# Substitutions in a minibinder against a DUF7768 domain

The surface this binder covers centres on an exposed β-strand and a neighbouring loop, with helices on either side. It belongs to a DUF7768 domain-containing protein from Bacillota. The 67-residue minibinder lays its own strand between the target's strand and loop, and rests its three helices on the surrounding surface.

Target sequence: MCSPYAGDVEENIRKACAYCRYTVDQGYIPLAPHLYLPQFLDEESERELALFMDIALLSRCVELWVFGDVISAGMEKEIQYAQRKGKTIRYINEVK

Starting binder: SNYNLIFVYRSPDPEVNRVAFAAAIAALDSGDVKRSMMKYNEALSPQVLGEVRRDDELFRDVPSEVQ

In silico complex, binder last:
Amino acid sequence: MCSPYAGDVEENIRKACAYCRYTVDQGYIPLAPHLYLPQFLDEESERELALFMDIALLSRCVELWVFGDVISAGMEKEIQYAQRKGKTIRYINEVK
Amino acid sequence: SNYNLIFVYRSPDPEVNRVAFAAAIAALDSGDVKRSMMKYNEALSPQVLGEVRRDDELFRDVPSEVQ
């Protein structure tokens, strides 16, 4: 069985960094939860806990920025939470 | 799998924002991006976790073993 996850992880980290740089360039303070949480838990075996912790982090933030065109089932939970709490949601598609 | 979500932090205290903004830039410049947000410990406090659990358990069980 191939191990595609190693290549995906490196690409995803690169994207998250690019998104954070875009955010600071706009004058905003970014929090990249998927760069932060893996130091505390295994996101594969603890997906429900990881999602819960993402929401806890988001609860202390004022905006949710969604980069790119793809919305996964996991992202829907963060988006629904931000909507319910009235947080600003921005959809940004000029960073690849 | 959700690397395309960025949360935006903002404190009502401008000095907190200045320090957090500088820390974010420093983390990006240094490449130590996995630890760029270590200052948000209060978001993972028992009080915040309890609030979030009550808000988000409408349709799923949330593990209670988080300490």
């Amino acid at each position: 069985m191939c191990s595609p996850y190693a290549g995906d992880v490196e690409e995803n980290i690169r994207k998250a960094c690019a998104y954070c740089r875009y955010t600071v360039d706009q004058g905003y303070i970014p929090l990249a939860p998927h760069l932060y949480l893996p130091q505390f838990l295994d996101e594969e075996s603890e997906r429900e806990l990881a999602l819960f912790m993402d929401i806890a982090l988001l609860s202390r933030c004022v905006e949710l920025w969604v980069f790119g065109d793809v919305i996964s089932a996991g992202m829907e939970k963060e988006i629904q939470y931000a909507q319910r709490k009235g947080k600003t949601i921005r959809y940004i598609n000029e960073v690849k | 799998s959700n690397y395309n979500l960025i949360f935006v932090y903002r404190s009502p205290d401008p000095e907190v924002n200045r320090v957090a903004f500088a820390a974010a830039i420093a983390a990006l410049d240094s490449g130590d991006v996995k630890r760029s947000m270590m200052k948000y410990n209060e978001a993972l406090s028992p009080q915040v976790l309890g609030e979030v659990r009550r808000d988000d358990e409408l349709f799923r069980d949330v593990p209670s073993e988080v300490q």

All structures and outcomes here are computed, not measured, and changes in binding reflect how a structure prediction model scores each variant's interface. Substitutions always refer to the binder, and each trial is built on and compared with the running best.

## Trial 1: F7→L/V66→A

With F7→L/V66→A, predicted affinity is about unchanged, and the starting design remains the running best. Binder F7, on the strand, sits in a largely hydrophobic target pocket. Leucine keeps the backbone hydrogen bond to target L31 and the packing against L31, P33, L57, L58 and C61, but no longer reaches D54 or L64. A smaller nonpolar side chain apparently suffices. In the third helix, alanine gives up valine's contact with target L49.

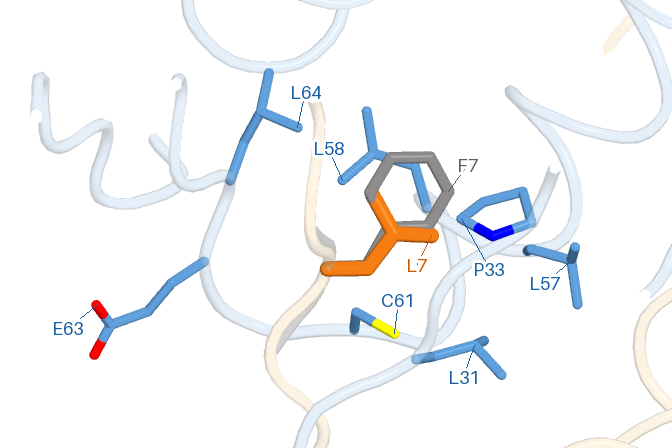
F7→L among target L31, P33, L57, L58 and C61, with the old side chain gray, the new one orange and target residues blue. Each close-up shows one of several predicted models, with close polar atoms joined by dashes; the text follows the consensus of the predictions, so the two can differ.

## Trial 2: Y3→T/F21→Y

The Y3→T/F21→Y variant is a far better predicted binder and becomes the running best. Near the N-terminus, threonine keeps contact with target N12 and H34, trades I13 for A16, and hydrogen-bonds to H34. In the first helix, tyrosine preserves phenylalanine's packing on target V24, G27, Y28 and I29, while its hydroxyl allows a hydrogen bond to the V24 backbone. Either new bond could help, but the whole pose also shifts, so neither substitution can be credited alone.

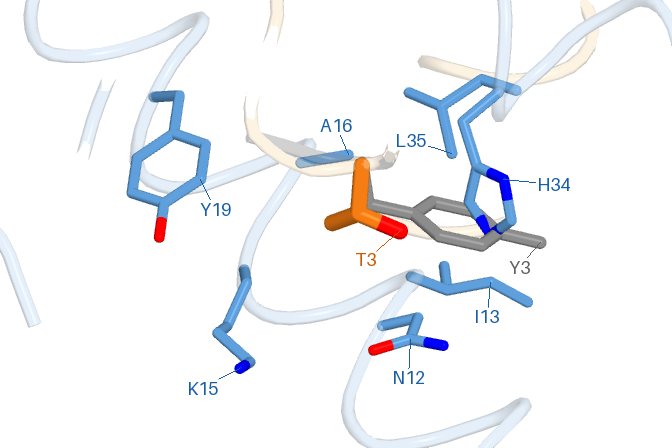
Y3→T near target N12, I13, A16 and H34.

## Trial 3: V8→I/N41→T

V8→I/N41→T ranks far lower and is discarded. On the strand, isoleucine retains valine's packing against target Y28, V62, E63 and W65, along with its backbone pairing. In the second helix, N41 hydrogen-bonds to the backbone of target A32 and packs on A32 and L35, whereas the shorter threonine only grazes L31. That is the most visible local loss, but it does not establish the cause.

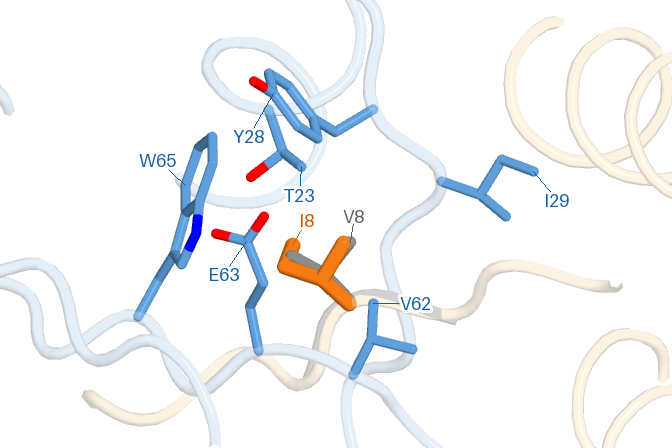
V8→I beside target Y28, V62, E63 and W65.

## Trial 4: K34→P/N41→T

K34→P/N41→T ranks about level with the running best and is not kept. Proline in the second helix removes lysine's salt bridge to target E10 and only brushes I13 and C17. T41 again lacks the bond to target A32, though here it packs against L35 and Y36. Both polar interactions appear dispensable, so losing the A32 bond cannot by itself explain trial 3.

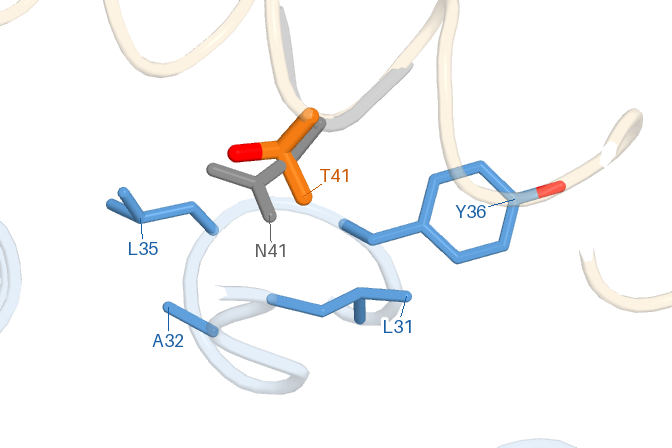
N41→T near target L31, A32, L35 and Y36.

## Trial 5: L28→I/L49→E

Predicted affinity decreases with L28→I/L49→E, and the running best stands. Isoleucine in the first helix keeps leucine's contacts with target C20, R21 and V24, although the adjacent binder D29 loses its salt bridge to R21. Binder L49, in the second helix, packs on target A56 and L57; glutamate makes only glancing contact with Y36, M53 and L57. A carboxylate probably suits this nonpolar patch poorly, though the lost salt bridge may contribute too.

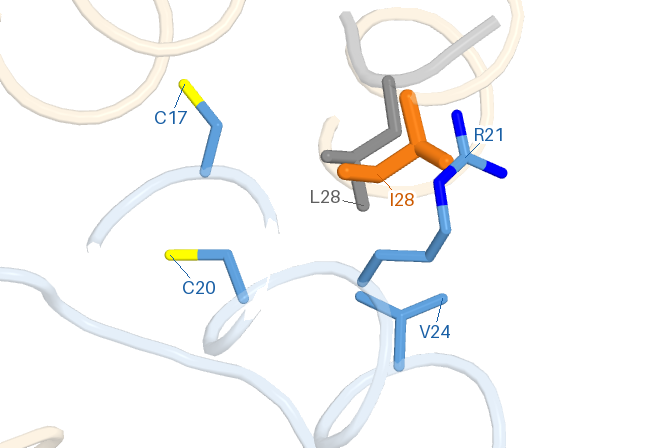
L28→I against target C20, R21 and V24.

## Trial 6: V8→I/P63→V

V8→I/P63→V is superior by the score, and both substitutions are carried forward. I8 has the same target partners as valine. In the third helix, where proline makes no steady contact, V63 packs against target F52, a natural match for a nonpolar side chain. Binder R10 also gains a backbone hydrogen bond to target R60, and binder E51 a salt bridge to it. The gain cannot be apportioned, but it shows that I8 is not inherently harmful, leaving the drop in trial 3 unexplained.

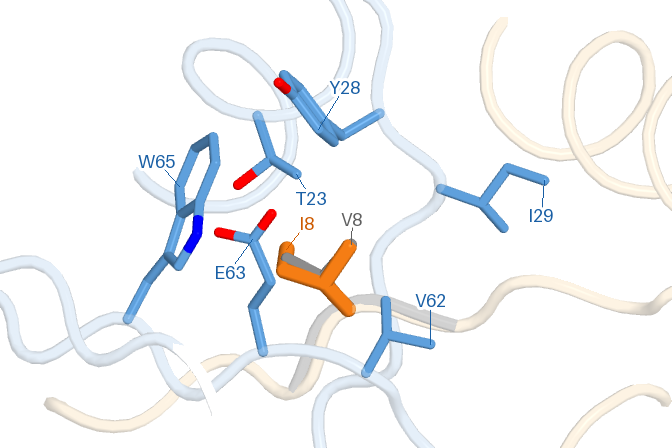
V8→I alongside target Y28, V62, E63 and W65.

## Trial 7: S11→W/V66→Y

S11→W/V66→Y yields a much poorer predicted binder and is dropped. S11, in the loop after the strand, scarcely meets target R60. Tryptophan instead packs on target I29, while binder N17 and A20 lose their contacts with that residue, suggesting that the large ring crowds the first helix away. At position 66, tyrosine keeps valine's current contact with target F52 but loses I55.

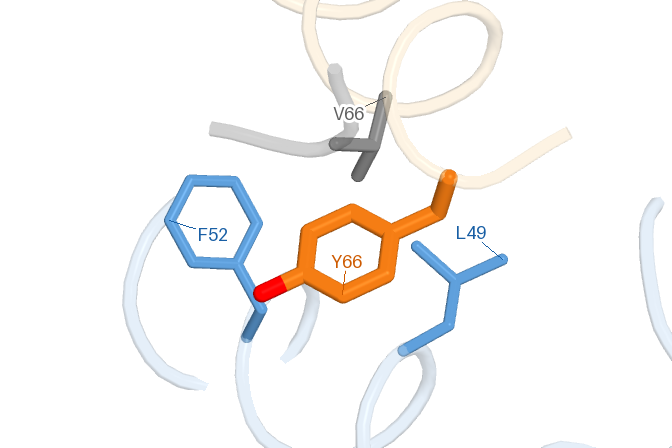
V66→Y near target L49 and F52, with the old binder superimposed on the new pose.

## Trial 8: N41→D/V52→W

N41→D/V52→W is markedly inferior by the score and is not retained. Aspartate lacks asparagine's side-chain hydrogen-bond donor, and exchanges target A32 and L35 for Y36. In the second helix, tryptophan leaves valine's partner, target R60, for F52 and A56. Binder A24 and K34 also lose their contacts with target P30 and E10. The new charge, the added bulk or both may unseat the helices.

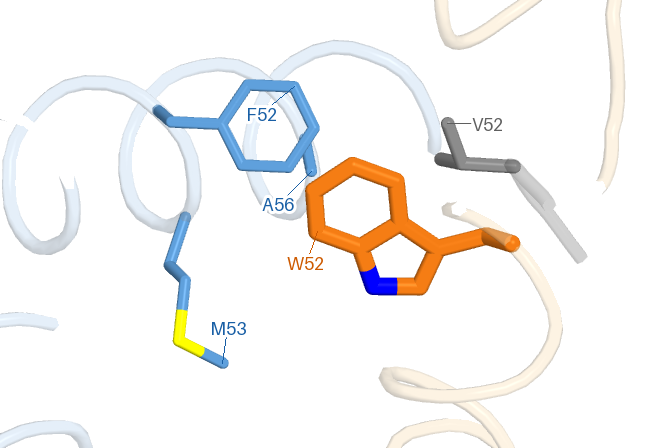
V52→W near target F52, M53 and A56, with the old binder superimposed on the new pose.

## Trial 9: P46→H/L49→M

Predicted affinity holds steady with P46→H/L49→M, so the running best is unchanged. Histidine in the second helix keeps proline's packing on target Y36 and adds a hydrogen bond to it, without evident benefit. Methionine retains target A56 and L57 and also reaches M53. Set beside the glutamate in trial 5, this suggests that position 49 prefers a nonpolar side chain but tolerates a change of shape.

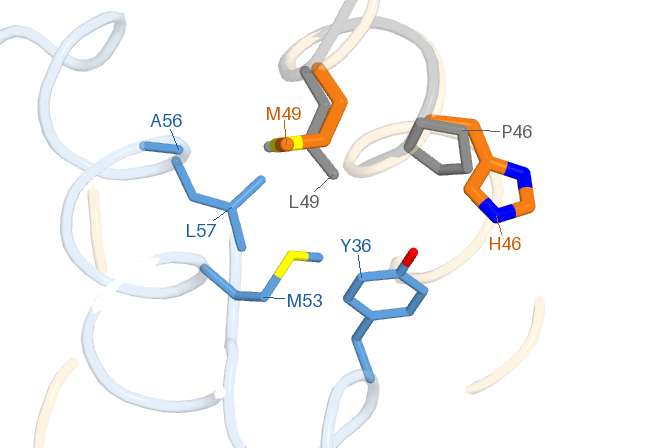
P46→H/L49→M beside target Y36, M53, A56 and L57.

## Trial 10: L5→Q/Y21→R

L5→Q/Y21→R is a comparable predicted binder and is not adopted. On the strand, glutamine loses leucine's contact with target V66, keeps L64, M75 and E78, and hydrogen-bonds to E78 and the M75 backbone. Arginine loses tyrosine's packing on target V24 and Y28 but donates hydrogen bonds to the V24 and G27 backbones. At both sites, polar bonds may compensate for reduced packing.

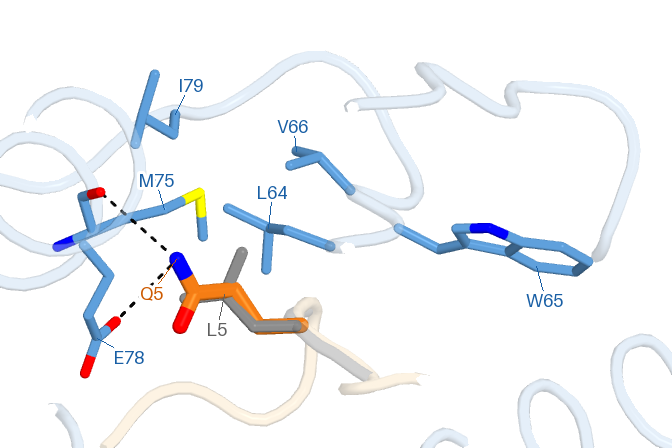
L5→Q among target L64, V66, M75 and E78.

## Trial 11: S11→E/N17→Y

Predicted affinity falls sharply with S11→E/N17→Y, and the pair is rejected. Glutamate loses serine's faint contact with target R60 and finds no steady partner. Tyrosine in the first helix packs on target I29, as asparagine does, but binder A20 loses I29 and binder F7 loses its packing on target L31. As in trial 7, a large ring beside I29 may displace its neighbours, although both trials also remove S11.

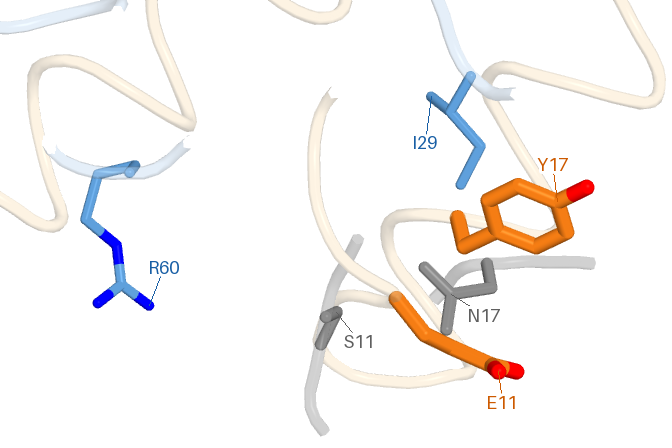
S11→E/N17→Y near target I29 and R60.

## Trial 12: I6→W/I8→V

The I6→W/I8→V variant ranks lower and is set aside. On the strand, tryptophan keeps isoleucine's backbone pairing with target W65 and its packing on Y19, P30, A32 and F67, and extends to A16, C20 and H34. Restoring valine leaves the partners of position 8 unchanged. Broader contact thus brings no net gain. Binder M37 loses target C17, hinting that the indole intrudes on the second helix, though the return to valine may also cost something.

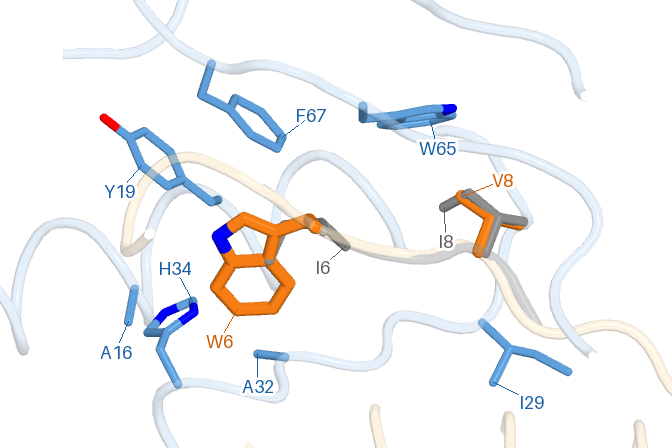
I6→W/I8→V with target A16, Y19, A32, H34, W65 and F67.

## Trial 13: L5→W/I8→Y

L5→W/I8→Y is a far poorer predicted binder and goes no further. The model cannot place this variant with confidence, so its contacts cannot be interpreted. In the running best, L5 fits against target L64, V66, M75 and E78, and I8 against Y28, V62, E63 and W65. Large rings at these positions plausibly obstruct the close approach that strand pairing requires.

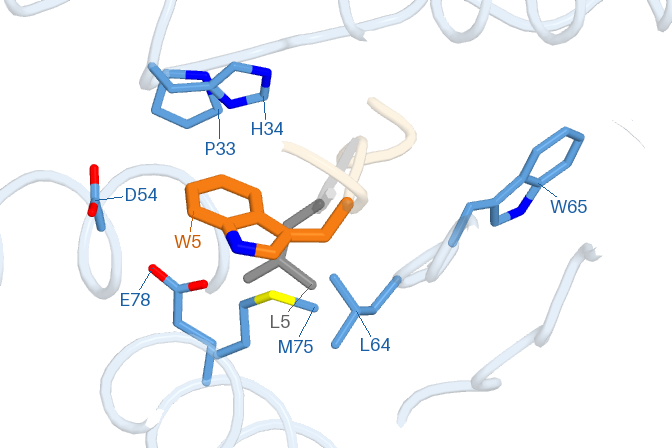
L5→W near target L64, M75 and E78.

## Trial 14: T3→Y/P46→K

T3→Y/P46→K is roughly equivalent by the score and is not carried forward. In the running best, T3 packs on target N12 and H34, no longer showing the hydrogen bond from trial 2. Tyrosine keeps both contacts and adds K15 and Y19. Lysine at position 46 has only a slight contact with target Y36, where proline packs. Both positions seem permissive.

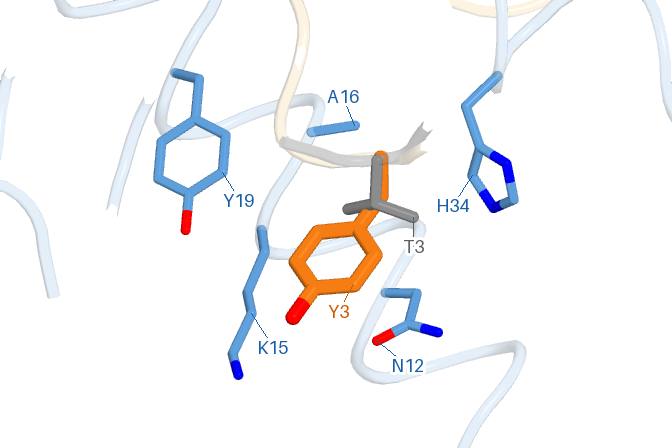
T3→Y beside target N12, K15, Y19 and H34.

## Trial 15: F7→D/A20→S

With F7→D/A20→S, predicted affinity decreases steeply, and neither substitution is kept. Aspartate preserves the backbone bond to target L31 but, of phenylalanine's packing partners, retains only L58 and C61. It also brings a negative charge close to target E78. Serine in the first helix still touches target I29, as alanine does. The likelier cause is therefore a carboxylate in a hydrophobic pocket, where it sheds water and meets a like charge.

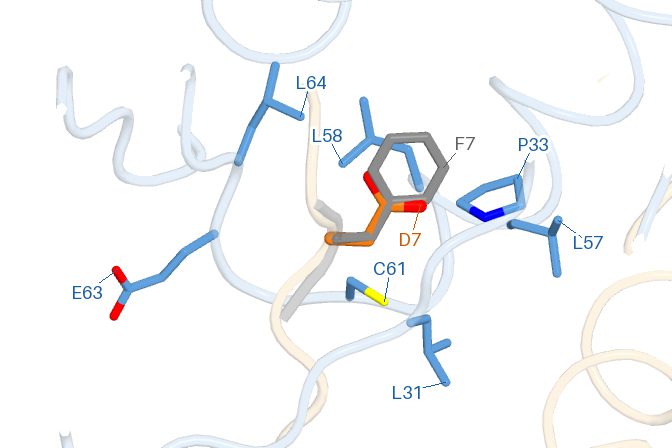
F7→D among target L31, P33, L57, L58, C61 and L64.

## Trial 16: K34→P/M38→I

K34→P/M38→I leaves predicted affinity essentially where it is, and the running best stays. Proline keeps lysine's contact with target I13 but loses R14 and the salt bridge to E10. A helical turn away, isoleucine packs on target L35 and Q39 just as methionine does. Together with trial 4, this suggests that the E10 salt bridge contributes little.

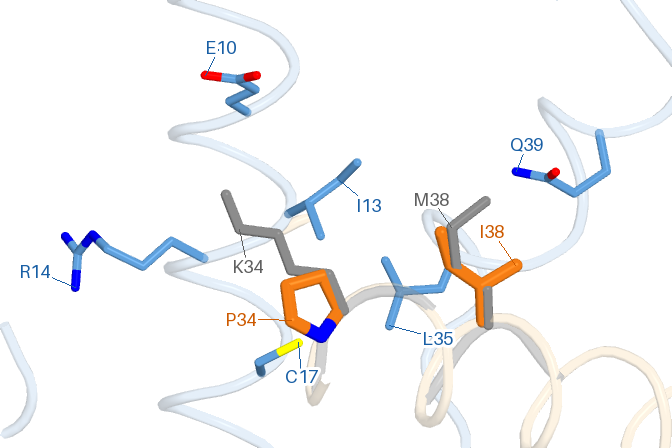
K34→P/M38→I near target E10, I13, R14, L35 and Q39.

## Trial 17: Y9→L/P46→D

The Y9→L/P46→D variant ranks alongside the running best without replacing it. Just past the strand, leucine maintains tyrosine's backbone bond to target I29 and its packing on I29 and C61, but loses R60. Aspartate at position 46 gives up target Y36. Binder R10 loses its hydrogen bond to target R60, as it does in several lower-ranking trials, so that loss alone is unlikely to explain them.

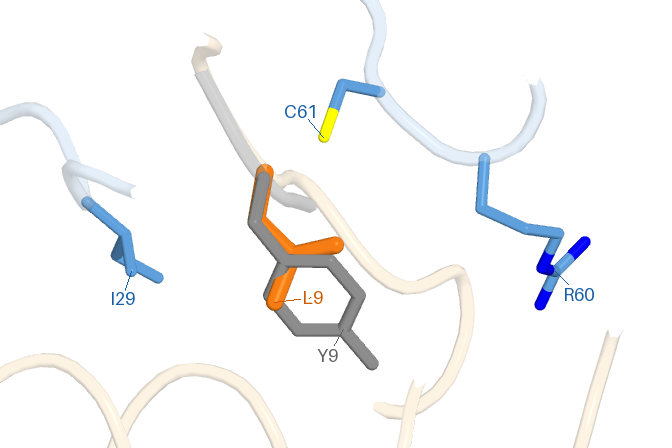
Y9→L beside target I29, R60 and C61.

## Trial 18: T3→Y/Y40→F

T3→Y/Y40→F is a similar predicted binder and is not kept. Y3 again adds target K15 and Y19 to threonine's contacts. In the second helix, phenylalanine lacks the hydroxyl that bonds Y40 to the backbone of target P30, and it only skims I29 and P30. That bond appears expendable. The repeated tolerance of Y3 also hints that the gain in trial 2 owes more to Y21, though no variant isolates it.

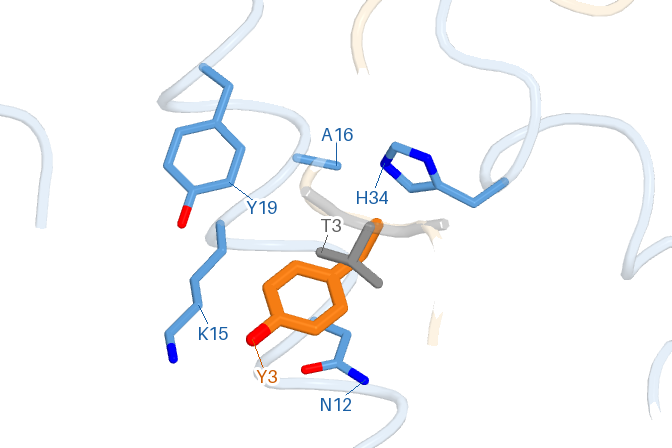
T3→Y with target N12, K15, Y19 and H34.

## The final design

The overall best design comes from trial 6 and carries Y3→T/V8→I/F21→Y/P63→V. It is a far better predicted binder than the starting design, and its interface is modelled with confidence.

Final binder: SNTNLIFIYRSPDPEVNRVAYAAAIAALDSGDVKRSMMKYNEALSPQVLGEVRRDDELFRDVVSEVQ

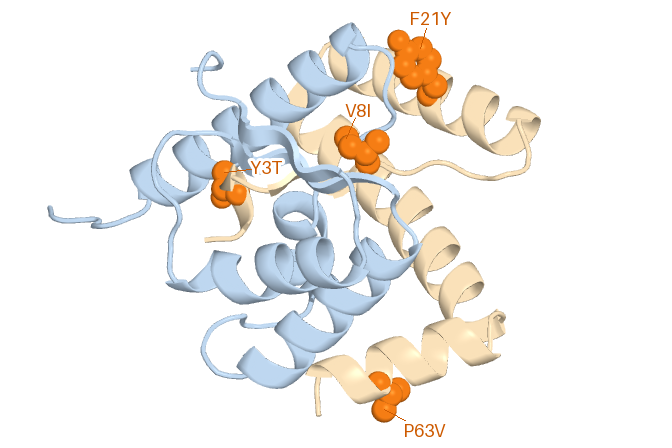
The final complex, with the target pale blue, the binder pale orange and the side chains that differ from the start as orange spheres.

## What this target wants from a binder

The predictions favor a binder anchored by residues 4 to 9, whose backbone pairs with target V62, E63, W65 and F67 on one side and I29 and L31 on the other. Position 7 should fill the pocket at target L31, L57 and L58 with a hydrophobe such as phenylalanine or leucine. Positions 6 and 8 suit compact branched side chains, and position 5 accepts leucine or glutamine.

Around this anchor, the favored designs place a hydrogen-bond donor, tyrosine or arginine, at position 21 to reach the target V24 backbone. They have leucine or methionine at position 49 against target A56 and L57, and valines at 62, 63 and 66 around target F52. Positions 3, 34 and 46 tolerate very different side chains.

The predictions disfavor acidic residues at positions 7 and 49, and possibly 41. They also disfavor large aromatics at strand positions 5, 6 and 8 and at 11 and 17 beside target I29, and perhaps at 52 and 66. Because every trial pairs two substitutions, these preferences are inferences, but they suggest that a fit which leaves neighbouring contacts intact matters more than added bulk.